Refining a minibinder against a Stormageddonvirus helix-turn-helix protein

The target is a helix-turn-helix DNA binding domain protein from Stormageddonvirus. Its site is a largely helical surface, with hydrophobic side chains in the middle and charged ones at the edges. Nothing here was tested at the bench: the structures and all effects on binding are computed predictions.

Target sequence: MTTTTEPKKPPRFATGALVAHNLRRLRTETGMSQKDFSDLCHASGLAWSPARMSNAETNAVPVNAIHELVALRDLLSKLLDRHVSLDEFFEPVPDGEPDLA

Starting binder, 91 residues: HFIFSKEDIQDIKHLLKRLQELIKEYASTGDSQVKIDAVERLIYRANDLLDFVDEIIEYYLDNGSEPSDEEFRSFAELSSDFFDEVIAILD

Folding the sequences together gives this model.
């Protein structure tokens, strides 16, 4: 068996993939499941199902509107008890960073 | 009902400007005229969104008026179209 060393991190310009990765990282940091997190999104005015949440985190259906990013950021900020900037959705993923979910 | 706070508006302006910088940086690494033309269109669309955000700041927030539901829907459509094209070009 040959050991594979190629990382699966998105390129620095892959905006949809970066948002998906960083959304998953931030949600995982809250300790909440996709289902519980999506329920709080719904209560906060972002009508996302658990399936929509999963599709966003896998980039199968990208987060593609600024108002969605703002709503997600507001909820994440409350759950993490710190300011989450919109820029955090676009942070490059360093080589070798572990998959947090 | 979703309403942007003053802090949200400033964060959105910062994000749009950062995305323009990323798009310009992407263009500087490419040599295809087709991609350069697509990037220029993305920069103009980001400028349109920035103008929309500035309009919200100047007219509605400064005058105590909130955007109508139709204006929020318009912004959501424009931002969705913009991000869809950013993803198509940069991803």
């Amino acid at each position: 068996m040959t050991t594979t060393t190629e990382p699966k991190k998105p390129p620095r310009f892959a905006t949809g993939a970066l948002v998906a990765h960083n959304l998953r990282r931030l949600r995982t940091e809250t300790g909440m499941s996709q289902k519980d997190f999506s329920d709080l999104c719904h209560a906060s005015g972002l009508a996302w199902s658990p399936a929509r949440m999963s599709n966003a985190e896998t980039n199968a259906v990208p987060v593609n509107a600024i108002h969605e990013l703002v709503a997600l950021r507001d909820l994440l900020s409350k759950l993490l008890d710190r300011h989450v900037s919109l820029d955090e959705f676009f942070e490059p993923v360093p080589d070798g960073e572990p998959d947090l979910a | 009902h979703f309403i942007f706070s003053k802090e949200d508006i400033q964060d959105i302006k910062h994000l749009l400007k950062r995305l323009q910088e990323l798009i310009k940086e992407y263009a500087s690494t490419g040599d295809s005229q087709v991609k350069i033309d697509a990037v220029e269109r993305l920069i103009y669309r980001a400028n349109d969104l920035l103008d929309f955000v500035d309009e919200i700041i100047e007219y509605y927030l400064d005058n105590g008026s909130e955007p109508s539901d139709e204006e929020f829907r318009s912004f959501a459509e424009l931002s969705s179209d913009f991000f869809d094209e950013v993803i198509a070009i940069l991803d």

The binder presents its first and third helices. The first runs past the target's Val70, Arg73, Leu86, Asp87, Phe90 and Phe13, while the third lies against Ile66, the loop from Pro62 to Ala65, and Thr15 and Gly16. Each step mutates the parent, meaning the best design so far, and is judged against it.

The first step is D8M+E25Q, and the predicted effect is strongly negative. In the parent, the binder's Asp8 pairs with the target's Arg73 and rests on Val70, while Glu25 pairs with Arg12. The variant has no reliable placement on the target. Removing salt bridges at both ends of the helix may be too much, though the two mutations cannot be separated.

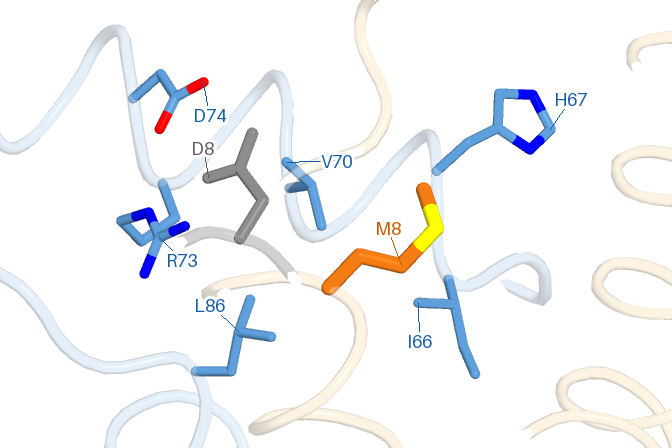
D8M on the parent's pose near the target's Val70, Arg73 and Asp74, with the old side chain gray, the new one orange and target residues blue. Each close-up shows one of several predicted models, with close polar atoms joined by dashes; the discussion ignores those that don't recur across predictions.

For S80A, the predicted effect is neutral. Ser80, on the binder's third helix, only grazes the target's Asn64 and Ala65, and alanine still grazes Asn64. The hydroxyl seems to contribute little in this parent, which is retained.

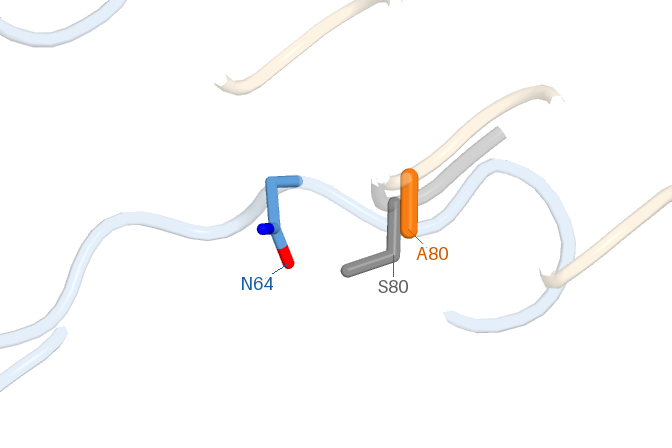
S80A beside the target's Asn64.

F2Y+R18E has a large negative predicted effect. The binder's Phe2, in the N-terminal loop, lies on the target's His67 and Val70, and Arg18 lies against Asp87. No convincing complex forms after the change. Glutamate would put a negative charge beside Asp87, so repulsion is a plausible cause.

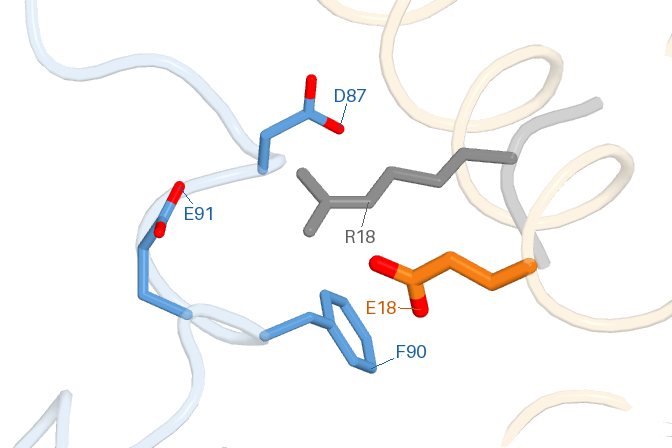
R18E on the parent's pose, with the target's Asp87, Phe90 and Glu91.

With R18K+D91P, the predicted effect is negative. Lysine keeps the contact with the target's Asp87. The binder's terminal Asp91, however, had hydrogen bonded to the Thr15 side chain and the backbone from Thr15 to Ala17, whereas proline just leans on Pro11. The binder's Glu25 and Tyr26 also lose their hold on the Arg12 and Phe13 patch. Proline, with no polar side chain, looks the likelier culprit.

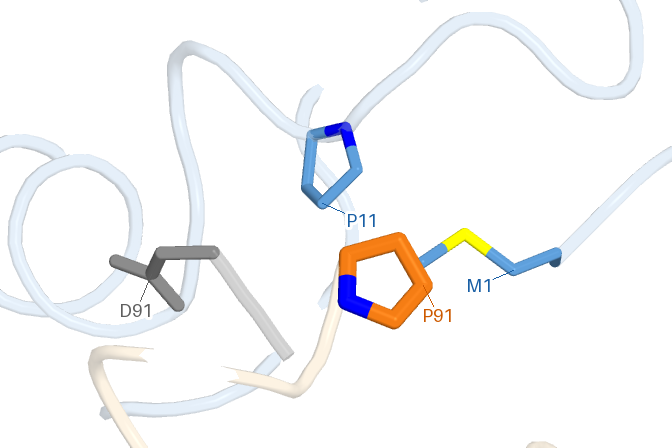
D91P near the target's Met1 and Pro11, with the old binder laid onto the new pose.

H14Y+F83W also comes out negative in the prediction. Tyr14 preserves the histidine's hydrogen bond to the target's Asp87. The binder's Phe83 sits among Asn64, Ile66, Leu69 and Phe90; tryptophan reaches further, to Thr15, Val19 and the Val63 backbone, but leaves Ile66. The binder's Asp84 loses its hydrogen bond to Asn64 as well. The larger ring may fit less well despite touching more, although it was not tried alone.

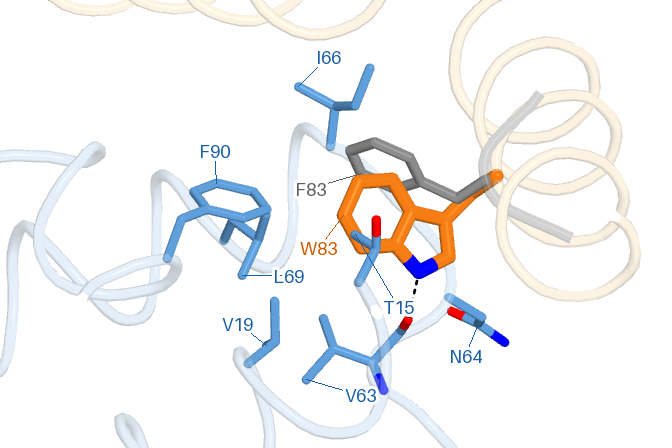
F83W among the target's Thr15, Val19, Val63, Asn64, Ile66, Leu69 and Phe90.

The predicted effect of D8E+Y26I is sharply negative, leaving no trustworthy pose. Glutamate keeps the charge that pairs with the target's Arg73, but also keeps an acid near Asp74. Isoleucine removes the binder ring that lies on Phe13. Either change could be responsible.

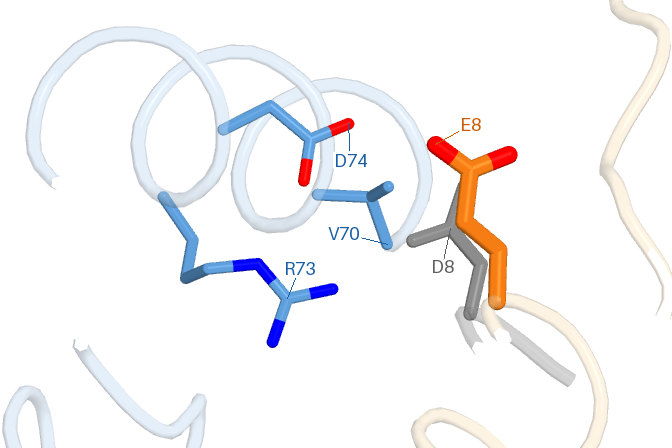
D8E with the target's Val70, Arg73 and Asp74.

F2Y on its own has an essentially neutral predicted effect and is not kept. Tyrosine stays on the target's His67 and leaves Val70, while the binder's Arg18 picks up a hydrogen bond to the Asp87 backbone. Since this mutation is tolerated, the earlier loss with F2Y+R18E points to the glutamate.

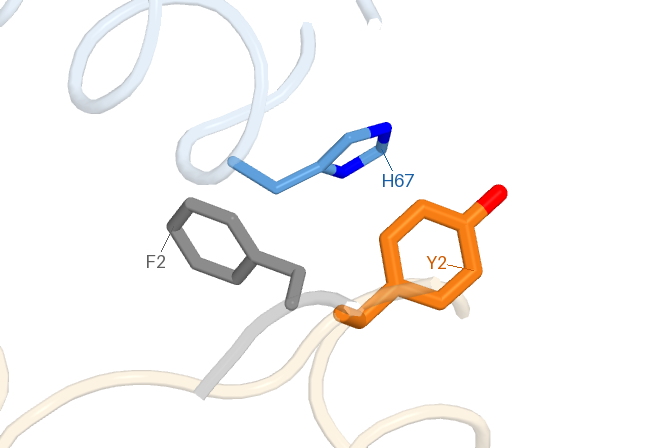
F2Y by the target's His67, with the old binder laid onto the new pose.

For L19P, the predicted effect is severely negative. The binder's Leu19 presses on the target's Phe90 from within the first helix. Proline shortens that hydrophobic side chain and removes a backbone amide hydrogen the helix needs, which probably explains why the variant cannot be placed with confidence.

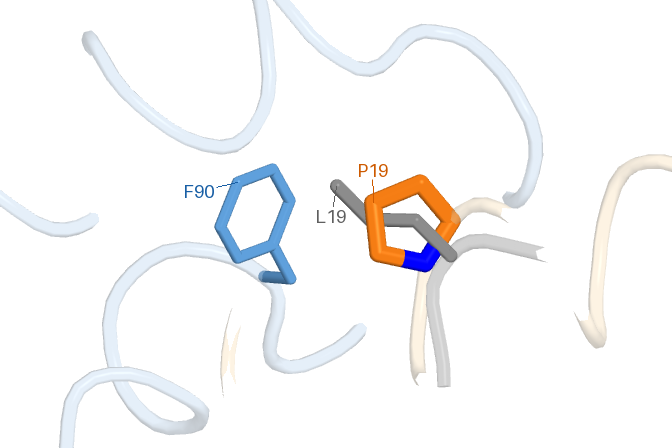
L19P on the parent's pose, next to the target's Phe90.

L16F+F83Q gives a strongly negative predicted effect. The binder's Leu16 only brushes the target's Ile66, whereas Phe83 is well embedded against Ile66, Leu69 and Phe90. A polar amide there may be why no clear pose emerges, though extra bulk at position 16 could also disturb the binder's own packing.

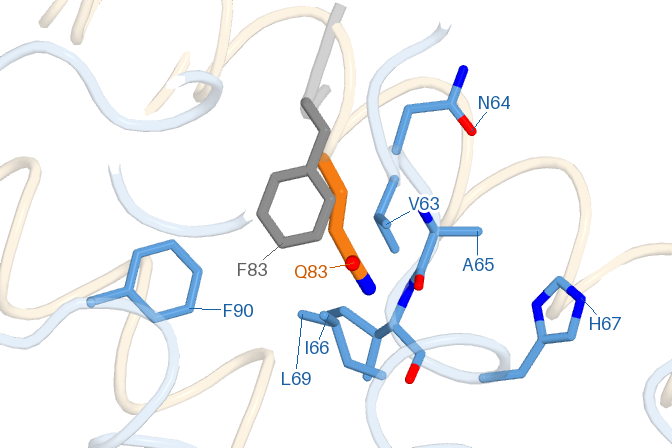
F83Q on the parent's pose, with the target's Asn64, Ile66, Leu69 and Phe90.

Next is D11W+Y26I, whose predicted effect is heavily negative. The binder's Asp11 forms a salt bridge with the target's Arg73 and touches Leu86; tryptophan is bulky and cannot form that bridge. The docking becomes uncertain, but Y26I again takes the ring away from Phe13, so the blame cannot be assigned.

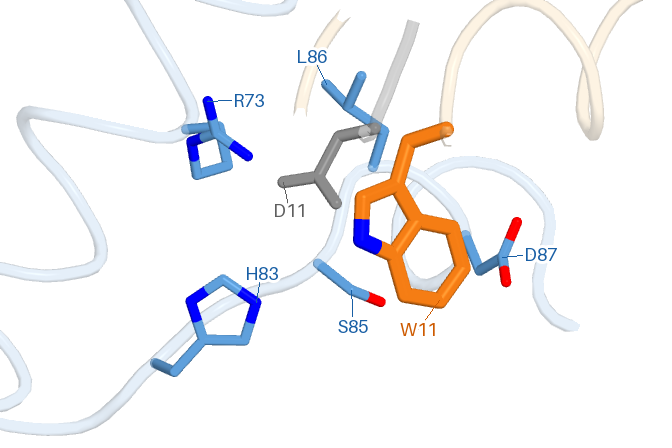
D11W near the target's Arg73, Leu86 and Asp87.

The prediction for R18H+F83E is strongly negative too, with no dependable complex. Histidine gives up most of the binder's positive charge beside the target's Asp87, and glutamate would bury a charge against Leu69 and Phe90. Taken with the glutamine variant, this suggests that binder position 83 needs to be hydrophobic.

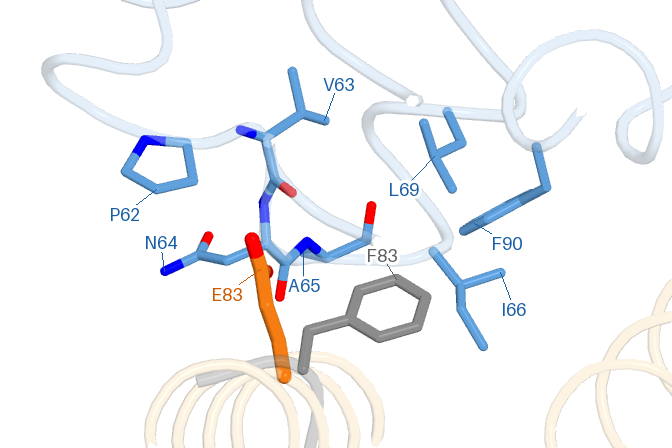
F83E on the parent's pose, with the target's Asn64, Ile66, Leu69 and Phe90.

S79V has a positive predicted effect. Both serine and valine contact the target's Ile66 from the binder's third helix, but valine offers branched hydrocarbon in place of a hydroxyl, presumably a better match for isoleucine. The backbone of the binder's Leu90 also gains a hydrogen bond to the target's Lys9. This design becomes the parent.

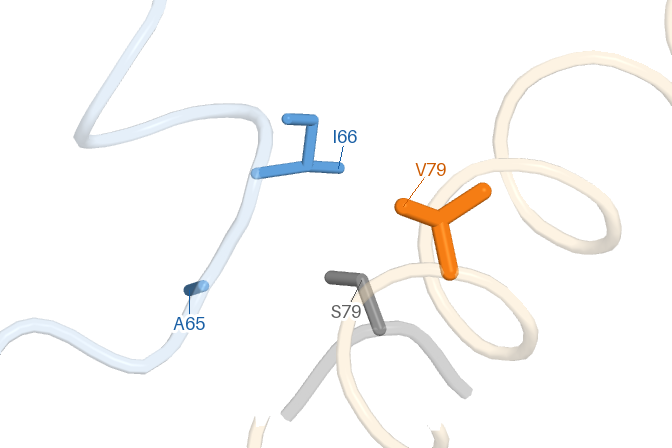
S79V beside the target's Ala65 and Ile66.

With L22R+Y26N, the predicted effect is negative by a wide margin. The binder's Leu22 sits against the target's Arg12 and Phe13; arginine only skims Phe13, Leu18 and Phe90. Asn26 still meets Phe13, with less surface to offer than tyrosine, and the binder's tail lets go of Lys9. A new salt bridge from the binder's Arg18 to Asp87 does not compensate. Phe13 appears to prefer a nonpolar cover.

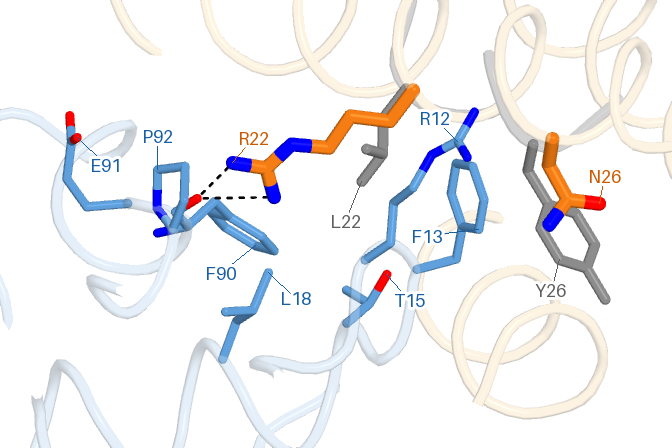
L22R+Y26N around the target's Arg12, Phe13, Leu18 and Phe90.

L90M is about neutral in its predicted effect, so the parent stands. Methionine lies on the target's Phe13 as leucine does. The hydrogen bonds from the binder's tail to Lys9 disappear at no evident cost, suggesting that they matter little.

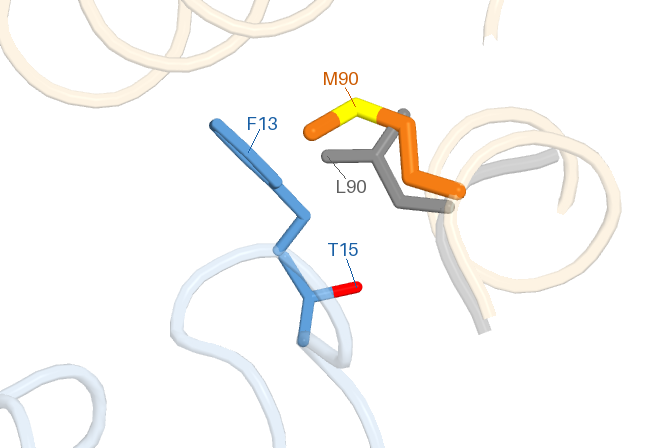
L90M with the target's Phe13 and Thr15.

For D8Q+R18K, the predicted effect is positive. The binder's Asp8 had paired with the target's Arg73 at the price of sitting near the like-charged Asp74. Glutamine gives up the salt bridge, hydrogen bonds to Asp74 and rests on Val70. Lys18 stays against Asp87, as arginine did. Turning repulsion into a hydrogen bond is an attractive explanation, though neither mutation is isolated. Both pass into the new parent.

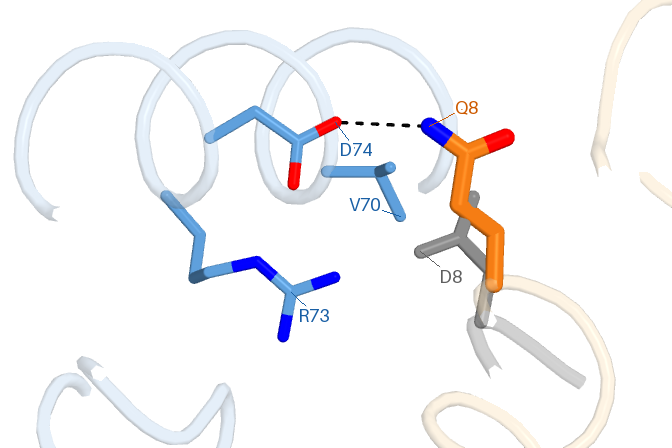
D8Q with the target's Val70, Arg73 and Asp74.

Q8D+L15Q produces a large negative predicted effect and no credible pose. It returns an acid to the neighbourhood of the target's Asp74 and makes the binder's Leu15, which lies on Leu86 and Phe90, polar. Earlier parents docked with Asp8, so losing the leucine is probably the greater harm.

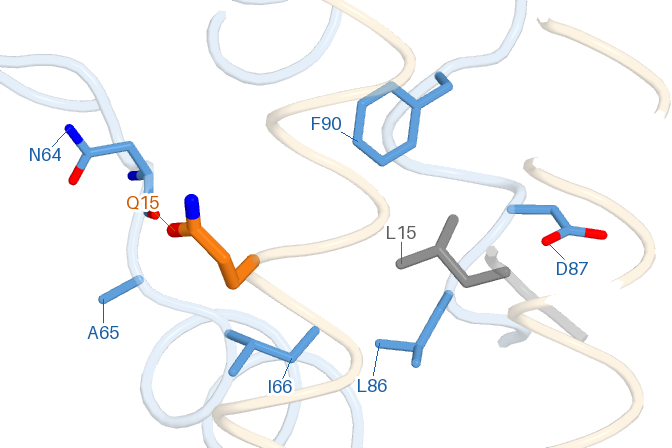
L15Q on the parent's pose, with the target's Ile66, Leu86, Asp87 and Phe90.

The predicted effect of L90V is strongly negative. Valine, in the binder's tail, loses the target's Phe13 and only just reaches Ala14 and Thr15. The whole pose shifts, and the binder's Lys18 leaves Asp87. Since methionine was tolerated, the position seems to need reach as well as hydrophobicity.

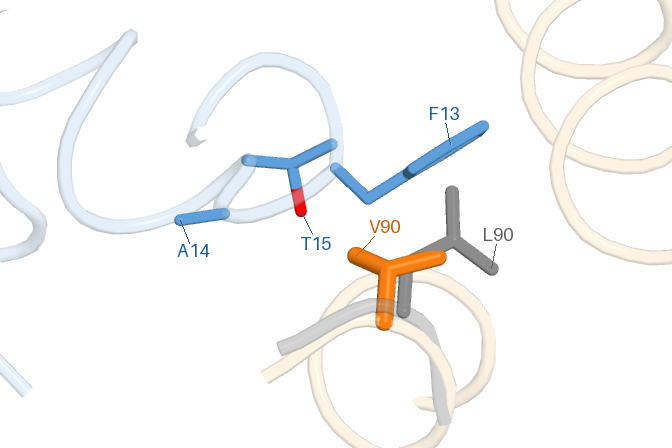
L90V near the target's Phe13, Ala14 and Thr15.

F83L+I87Y has a positive predicted effect. In the parent, the binder's Ile87 contacts only the target's Gly16. Tyrosine spreads across Thr15, Gly16, Val19, Pro62, Val63, Asn64 and Phe90, and hydrogen bonds to the Val63 backbone. Leu83 gives up the phenylalanine's contacts with Asn64 and Leu69 but holds Ile66 and meets Phe90. Tyr87 thus covers much of the surface that Trp83 reached, without Ile66 being abandoned. The smaller leucine may make room for it, but the credit belongs to the pair, which is carried forward.

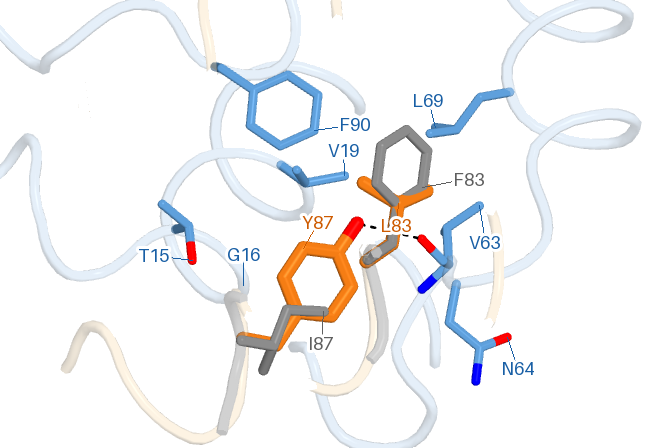
F83L+I87Y among the target's Thr15, Gly16, Val19, Val63, Asn64, Leu69 and Phe90.

With D11S, the predicted effect is strongly negative, and the model no longer settles on a pose. Serine is short and uncharged, so it cannot replace the salt bridge from the binder's Asp11 to the target's Arg73. With glutamine at position 8, Asp11 was that arginine's remaining acidic partner, which may explain the size of the loss.

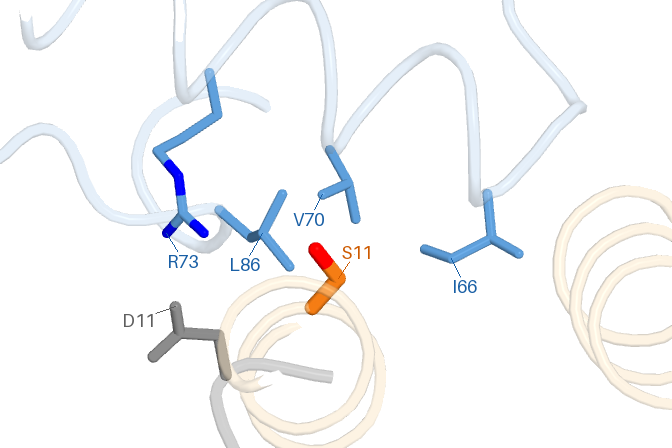
D11S on the parent's pose, with the target's Val70, Arg73 and Leu86.

The best design overall carries D8Q+R18K+S79V+F83L+I87Y. It is predicted to be far better than the start, and its interface is modelled with confidence.

Final binder: HFIFSKEQIQDIKHLLKKLQELIKEYASTGDSQVKIDAVERLIYRANDLLDFVDEIIEYYLDNGSEPSDEEFRSFAELVSDFLDEVYAILD

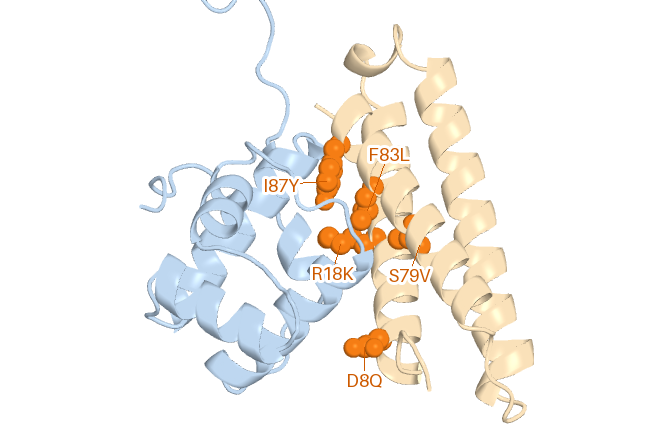
The final complex, with the target pale blue, the binder pale orange and side chains that differ from the start as orange spheres.

The predictions favor a hydrophobic centre: binder Leu15 and Leu19 on an unbroken helix against the target's Leu86 and Phe90, and Val79 and Leu83 on Ile66. Alongside Leu83, they favor Tyr87 filling the space between Val19 and the Pro62 to Asn64 loop. The target's Phe13 appears to want substantial nonpolar neighbours, here the binder's Leu22, Tyr26 and a leucine or methionine at 90.

At the edges, they favor an acid at binder position 11 for the target's Arg73, a neutral amide at 8 beside Asp74, and lysine or arginine at 18 by Asp87. The best design also retains Glu25 opposite Arg12. They disfavor proline at 19, valine at 90 and serine at 11. On the less certain evidence of paired mutations, they also argue against an acid at 18, proline at 91, tryptophan at 83, loss of the ring at 26, and polar side chains at 15, 22 or 83.